User: The target is a DUF739 family protein from Erysipelotrichales: MGVRANTKISMEYTFDYSKLRGRIREICNTEEAWAVKMGFSDYTKSMRLNNKSNFKSNEIMRCCEILKINKEDIGLYFFTIKN

The starting nanobody is: EVKLVESGGGLVQPGGSLRLSCAASGFTFSPDYMGWYRQTPGKQRDLVADIFLEDITSYGDSVKGRFTISRDNTKNTVYLQMNSLKPEDTAVYYCAAIRLDSPLYLYWGQGTQVTVSS

This is the structural model for those sequences.
């Protein structure tokens, strides 16, 4: 019996960044201060955190360094699906 | 065309083991992320385990120590070894893959049923 993959693709996927935003405030006090450390413009910050563009892989790793996020928790901060 | 094909689900007694596989095909480059989510009726899909890049793994709290995710990048296949299964692990398990550099980066498989029952 074959299993047929029915891949659903959404042009608009959303991740729940609530945990990430909380960690940003905990470590950096404001999203703006965090954005400076990341080298993000205000525009890029807004686009990433509001699911309008993807974090790049190197940005996720840099974010973990700045925010003291253990690698084993990356899925919880960046890949939790929002309904 | 991108396809994710899950296999390995089934019926197992409490304390038993299953190994799920998810074979990814149709990608020009390996996905940045592959992972397993599970869903019970009326609830959201919960993260079970994932691999980011080649070797960075995460686990949901309820499966730590019992489940192990691994990846064979030569085949674009991810595995979930599930040990010490409990009735609470009963769910449909979905494979997911993400390419962060593409607008069509969230891909889901069809799901495979895992049932843990006496």
């Amino acid at each position: 019996m074959g299993v047929r993959a029915n891949t659903k693709i959404s042009m608009e996927y959303t991740f729940d960044y609530s945990k990430l935003r909380g960690r940003i405030r905990e470590i950096c006090n404001t999203e703006e201060a965090w954005a400076v450390k990341m080298g993000f413009s205000d525009y890029t910050k807004s686009m990433r955190l509001n699911n309008k563009s993807n974090f790049k892989s190197n940005e996720i790793m840099r974010c973990c360094e700045i925010l003291k996020i253990n690698k084993e928790d990356i899925g919880l901060y960046f890949f939790t699906i929002k309904n | 065309e991108v396809k994710l094909v899950e296999s390995g689900g089934g019926l197992v007694q409490p304390g038993g083991s299953l190994r799920l596989s998810c074979a990814a095909s149709g990608f020009t480059f390996s996905p940045d992320y592959m992972g397993w989510y599970r869903q019970t009726p009326g609830k959201q899909r919960d993260l079970v385990a994932d691999i980011f890049l080649e070797d960075i793994t995460s686990y949901g709290d309820s499966v730590k120590g019992r489940f192990t995710i691994s990846r064979d990048n030569t085949k674009n296949t991810v595995y979930l070894q599930m040990n010490s299964l409990k009735p609470e692990d009963t769910a449909v398990y979905y494979c997911a893959a993400i390419r962060l550099d593409s607008p069509l980066y969230l891909y889901w498989g069809q799901g495979t049923q895992v049932t843990v029952s006496s």

How does it sit on the target?

Advisor: Its CDR2 lies against target helices, with F52 touching target S57, I60, M61, I74 and F79. CDR3 reaches target loop residues including Y13, F15 and N54, while the framework meets target G75, F79, I81 and N83. Numbering is sequential along each chain, not by an antibody scheme. All structures and outcomes here are computed, not measured.

User: What does Y105V do in the first round?

Advisor: It scores about level with the start, which remains the reference. In CDR3, Y105 only grazes target Y13 and N54. Valine makes a backbone hydrogen bond to Y13, but binder S58 loses its bond to target E72, so the changes may offset each other.

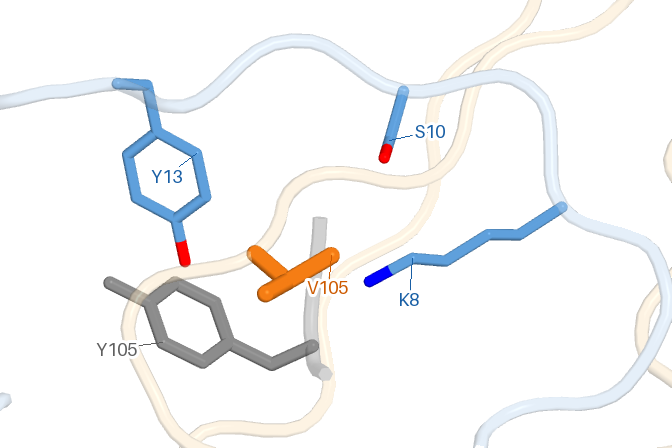
Y105V near target K8, S10 and Y13, with the old binder laid onto the new pose, the old side chain gray, the new orange and target residues blue. Only one of the repeated predictions is pictured each time, with dashes for its possible hydrogen bonds; some don't hold up in repeat predictions, and the text doesn't count them.

User: And S58Y, in CDR2?

Advisor: It is predicted to boost binding and becomes the reference. Serine hydrogen-bonds to the backbone of target E72 and G75, whereas tyrosine lies against both and L76. Binder L47 also gains target F79. A broad ring probably suits this helical surface better than a small polar group.

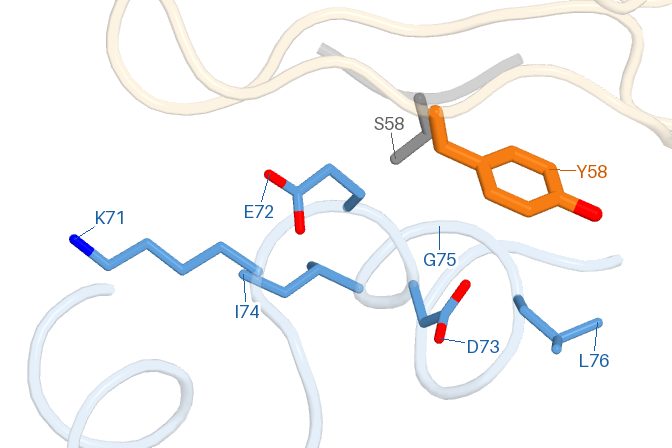
S58Y beside target E72, G75 and L76.

User: What about I98V, in CDR3?

Advisor: It scores far below the reference. Valine still touches target F15 and F79, but binder R45 loses target Y13 and binder L47 loses target G75. Being one carbon smaller, valine may fill the space by the two rings less well.

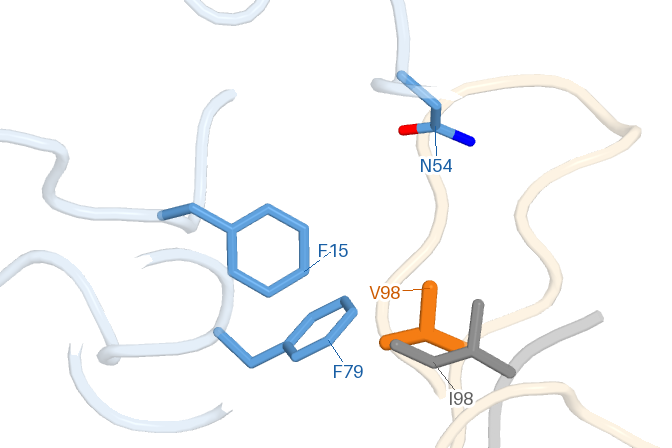
I98V with target F15, N54 and F79.

User: How does I56V fare?

Advisor: The modelled interaction gets much weaker. This CDR2 isoleucine spans target M61 and K71, while valine keeps only K71. Losing the hydrophobic contact with methionine is a likely cost.

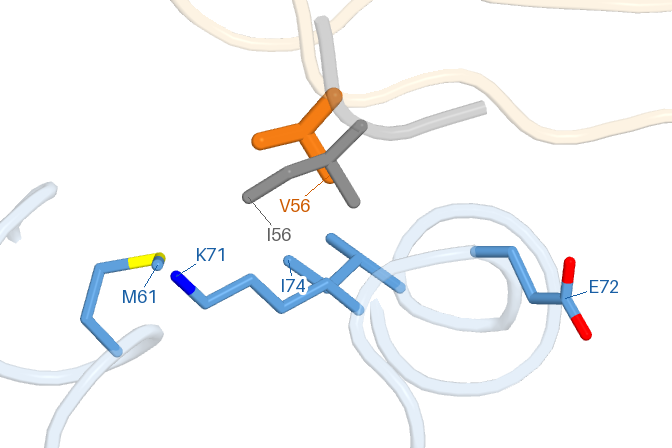
I56V near target M61 and K71.

User: What happens with D32Q, in CDR1?

Advisor: It ranks far worse. Aspartate hydrogen-bonds to target S57, which the longer, neutral glutamine merely brushes. Framework contacts with target Y13 and G75 also go, so the lost bond may be only part of the cause.

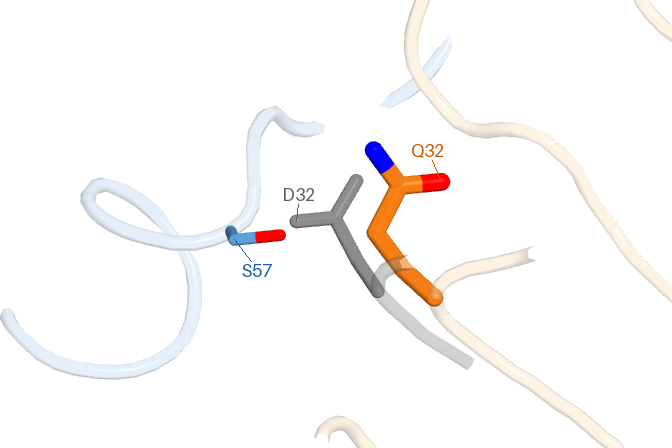
D32Q beside target S57.

User: And D50Q, in CDR2?

Advisor: This substitution is predicted to diminish binding sharply. Aspartate hardly reaches target G75 and F79. Glutamine settles against F79, but binder L47 loses both residues, suggesting that the longer side chain disturbs its neighbour's fit.

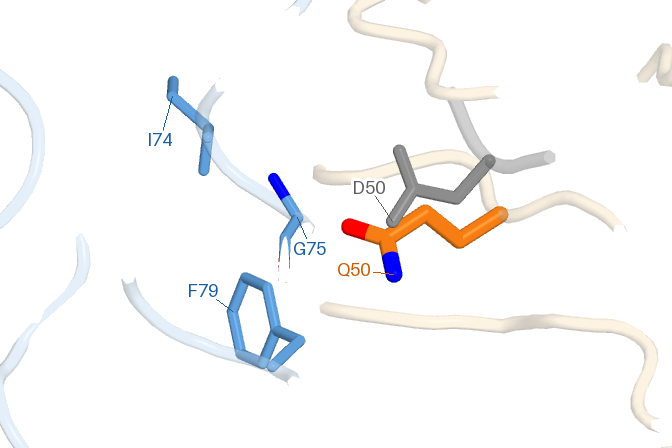
D50Q with target I74, G75 and F79.

User: What does L53K do?

Advisor: It scores far below the reference. The CDR2 leucine rests on target M61, whereas lysine leaves it and only skims target S57. A charged tip is probably a poor partner for methionine.

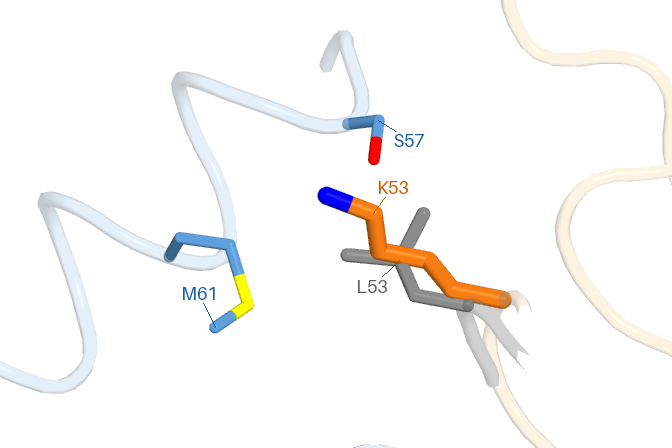
L53K near target S57 and M61.

User: How about F52N?

Advisor: It ranks far worse. In the reference, phenylalanine nestles among target S57, I60, I74 and F79. With asparagine the binder cannot be placed reliably, plausibly because a small polar group cannot fill this largely hydrophobic site.

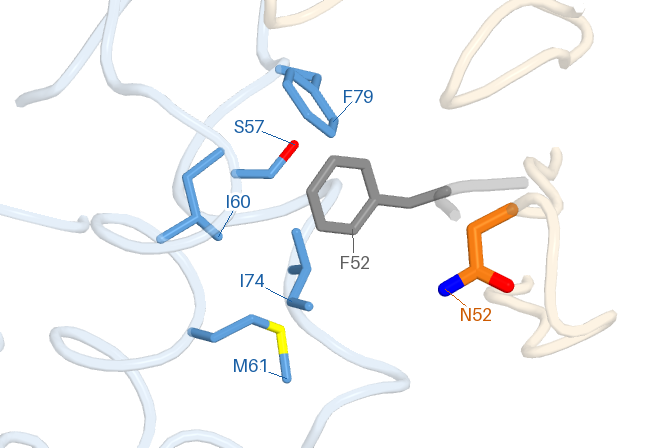
F52N with target S57, I60, I74 and F79.

User: And F52I?

Advisor: The modelled interaction gets weaker. Of the ring's partners, isoleucine keeps only target F79. The binder shifts, and its D32 and Y37 lose their hydrogen bonds to the target. Hydrophobic character alone seems insufficient here.

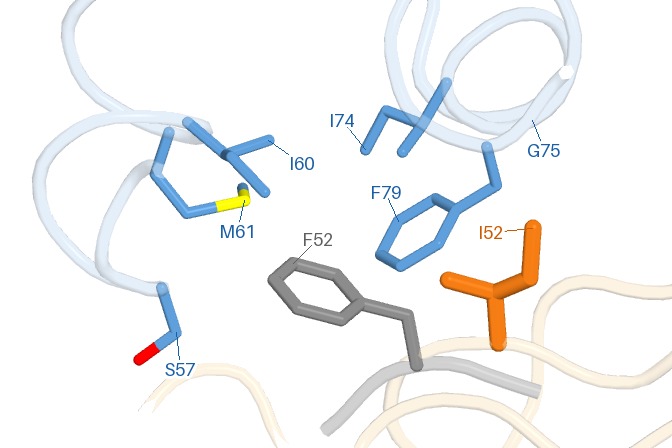
F52I among target I60, I74 and F79.

User: What about F52P?

Advisor: It scores far below the reference, and no dependable arrangement emerges from which to read new contacts. Proline lacks phenylalanine's reach and may distort CDR2. Together, these replacements suggest that the site prefers a large aromatic ring.

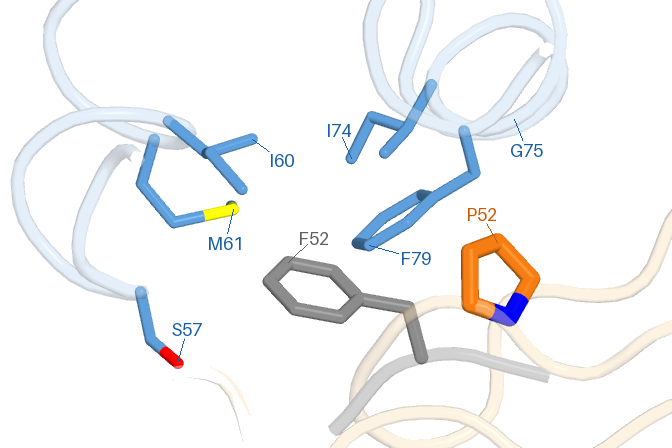
F52P near target I60, I74 and F79.

User: How does L104M, in CDR3, compare?

Advisor: It ranks worse. Leucine touches target K52, S53 and N54, and methionine trades K52 for Y13 and N51. Meanwhile binder R45 loses target Y13 and binder L47 loses target F79, which may outweigh the new CDR3 contacts.

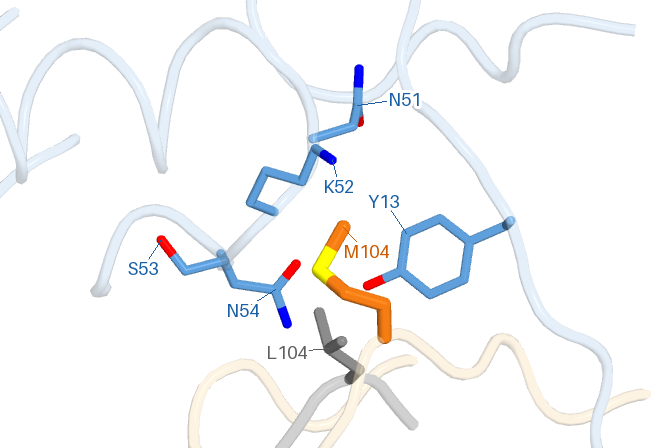
L104M with target Y13 and N51 through N54.

User: What does G26R do?

Advisor: It is predicted to diminish binding greatly. Neither residue at this CDR1 position keeps contact with the target, yet the binder shifts and loses framework contacts with target Y13 and G75. Local contacts offer no explanation, though the loop may need glycine's backbone freedom.

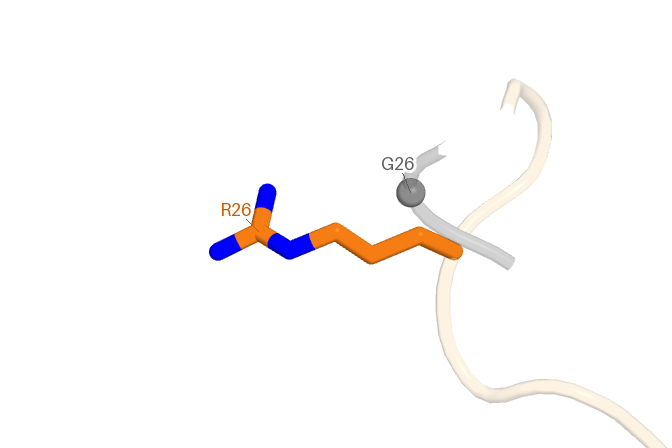
G26R, with no target residue near enough to draw.

User: And Y58N?

Advisor: It scores below the reference. Asparagine only grazes target E72, G75 and L76, which tyrosine covers, and binder Y37 and R45 lose their hydrogen bonds to the target. Like serine, it probably offers too little surface.

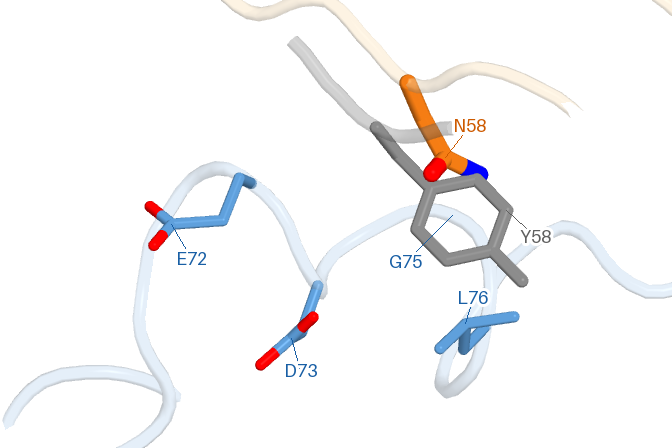
Y58N beside target E72, G75 and L76.

User: What happens with I98M?

Advisor: The modelled interaction gets stronger, so I98M joins S58Y in the reference. Isoleucine touches target F15 and F79, while methionine touches Y13 and F15. Binder L104 and L106 also gain target Y13, although binder D32 and R45 lose hydrogen bonds. Taken with valine's result, this suggests that length and flexibility help among these aromatic rings.

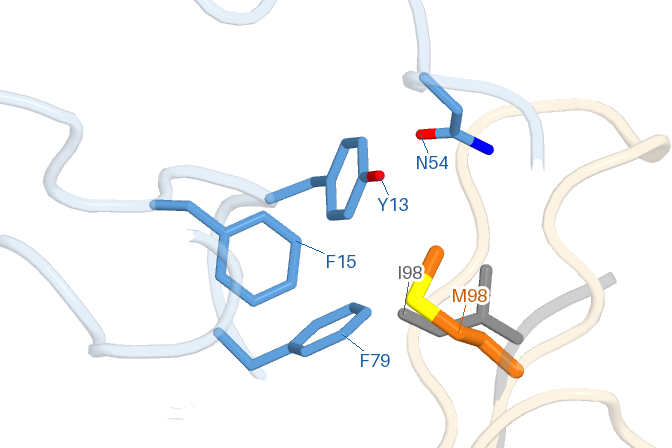
I98M with target Y13, F15 and F79.

User: How about S102G, in CDR3?

Advisor: It ranks better and is carried into the reference. The backbone hydrogen bond to target N54 persists, binder P103 adds another, and binder L104 gains target N51. Glycine may let the loop bend into a closer fit.

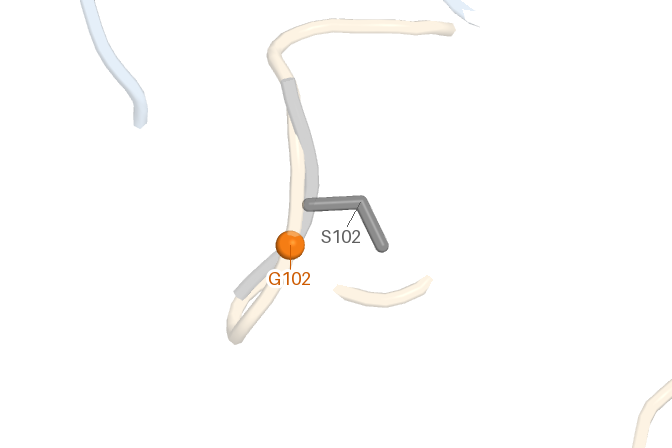
S102G, with no target residue drawn.

User: What does I56W do?

Advisor: It scores far below the new reference. Tryptophan keeps target M61 and K71 and adds C64 and I74, but binder L100 loses target N54 and F79. Its bulk may unsettle the wider interface. Since valine also fares poorly, this position appears sensitive to size in both directions.

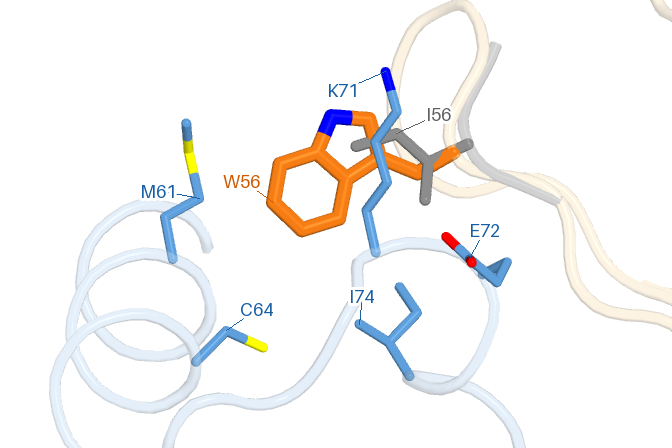
I56W among target M61, C64, K71 and I74.

User: And P103Y?

Advisor: It is predicted to diminish binding, so proline stays. The backbone hydrogen bond to target N54 survives, but binder L100 loses contact with that residue. Proline's rigidity may help hold CDR3 in shape.

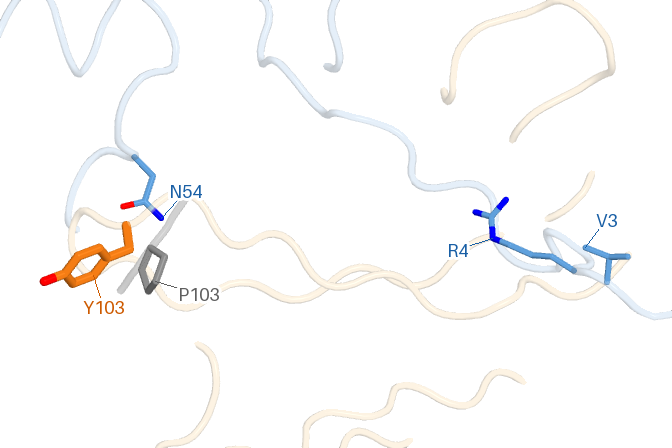
P103Y near target V3, R4 and N54.

User: Which design ranks best overall?

Advisor: S58Y/I98M/S102G, which scores far above the start and has a confidently predicted interface: EVKLVESGGGLVQPGGSLRLSCAASGFTFSPDYMGWYRQTPGKQRDLVADIFLEDITYYGDSVKGRFTISRDNTKNTVYLQMNSLKPEDTAVYYCAAMRLDGPLYLYWGQGTQVTVSS

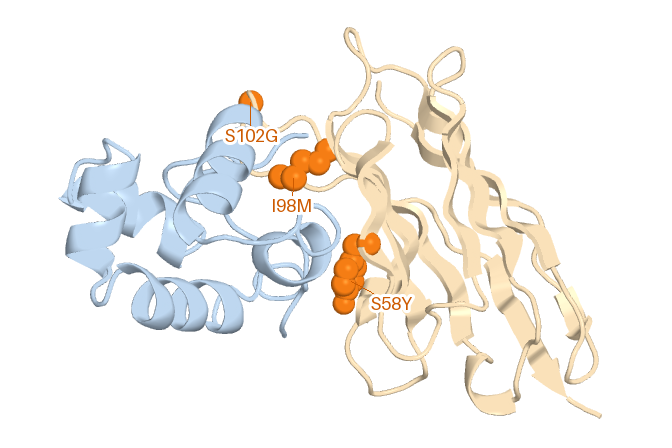
The final complex, with the target pale blue, the binder pale orange and side chains that differ from the start as orange spheres.

User: What does this target want from a binder?

Advisor: The predictions favor well-fitted hydrophobic cover for its helices. In the binder, that means aromatic F52 against target I60, I74 and F79, a broad Y58 over target E72, G75 and L76, and medium aliphatic L53 and I56 near target M61.

Along the target's loops, they favor a long, flexible binder M98 by target F15, leucine at binder position 104, and a G102 and P103 pair presenting its backbone to target N54. The framework shares the interface, with Y37, Q44 and R45 supplying hydrogen bonds and L47 resting on target G75 and F79.

They disfavor small polar residues at binder positions 52 and 58, isoleucine or proline at 52, lysine at 53, shrinking 56 or 98, and tryptophan at 56. Binder G26, D32 and D50 also rank better than their tested replacements. Extra contacts at one position are no guarantee of a better prediction, so each substitution is best judged across the whole interface.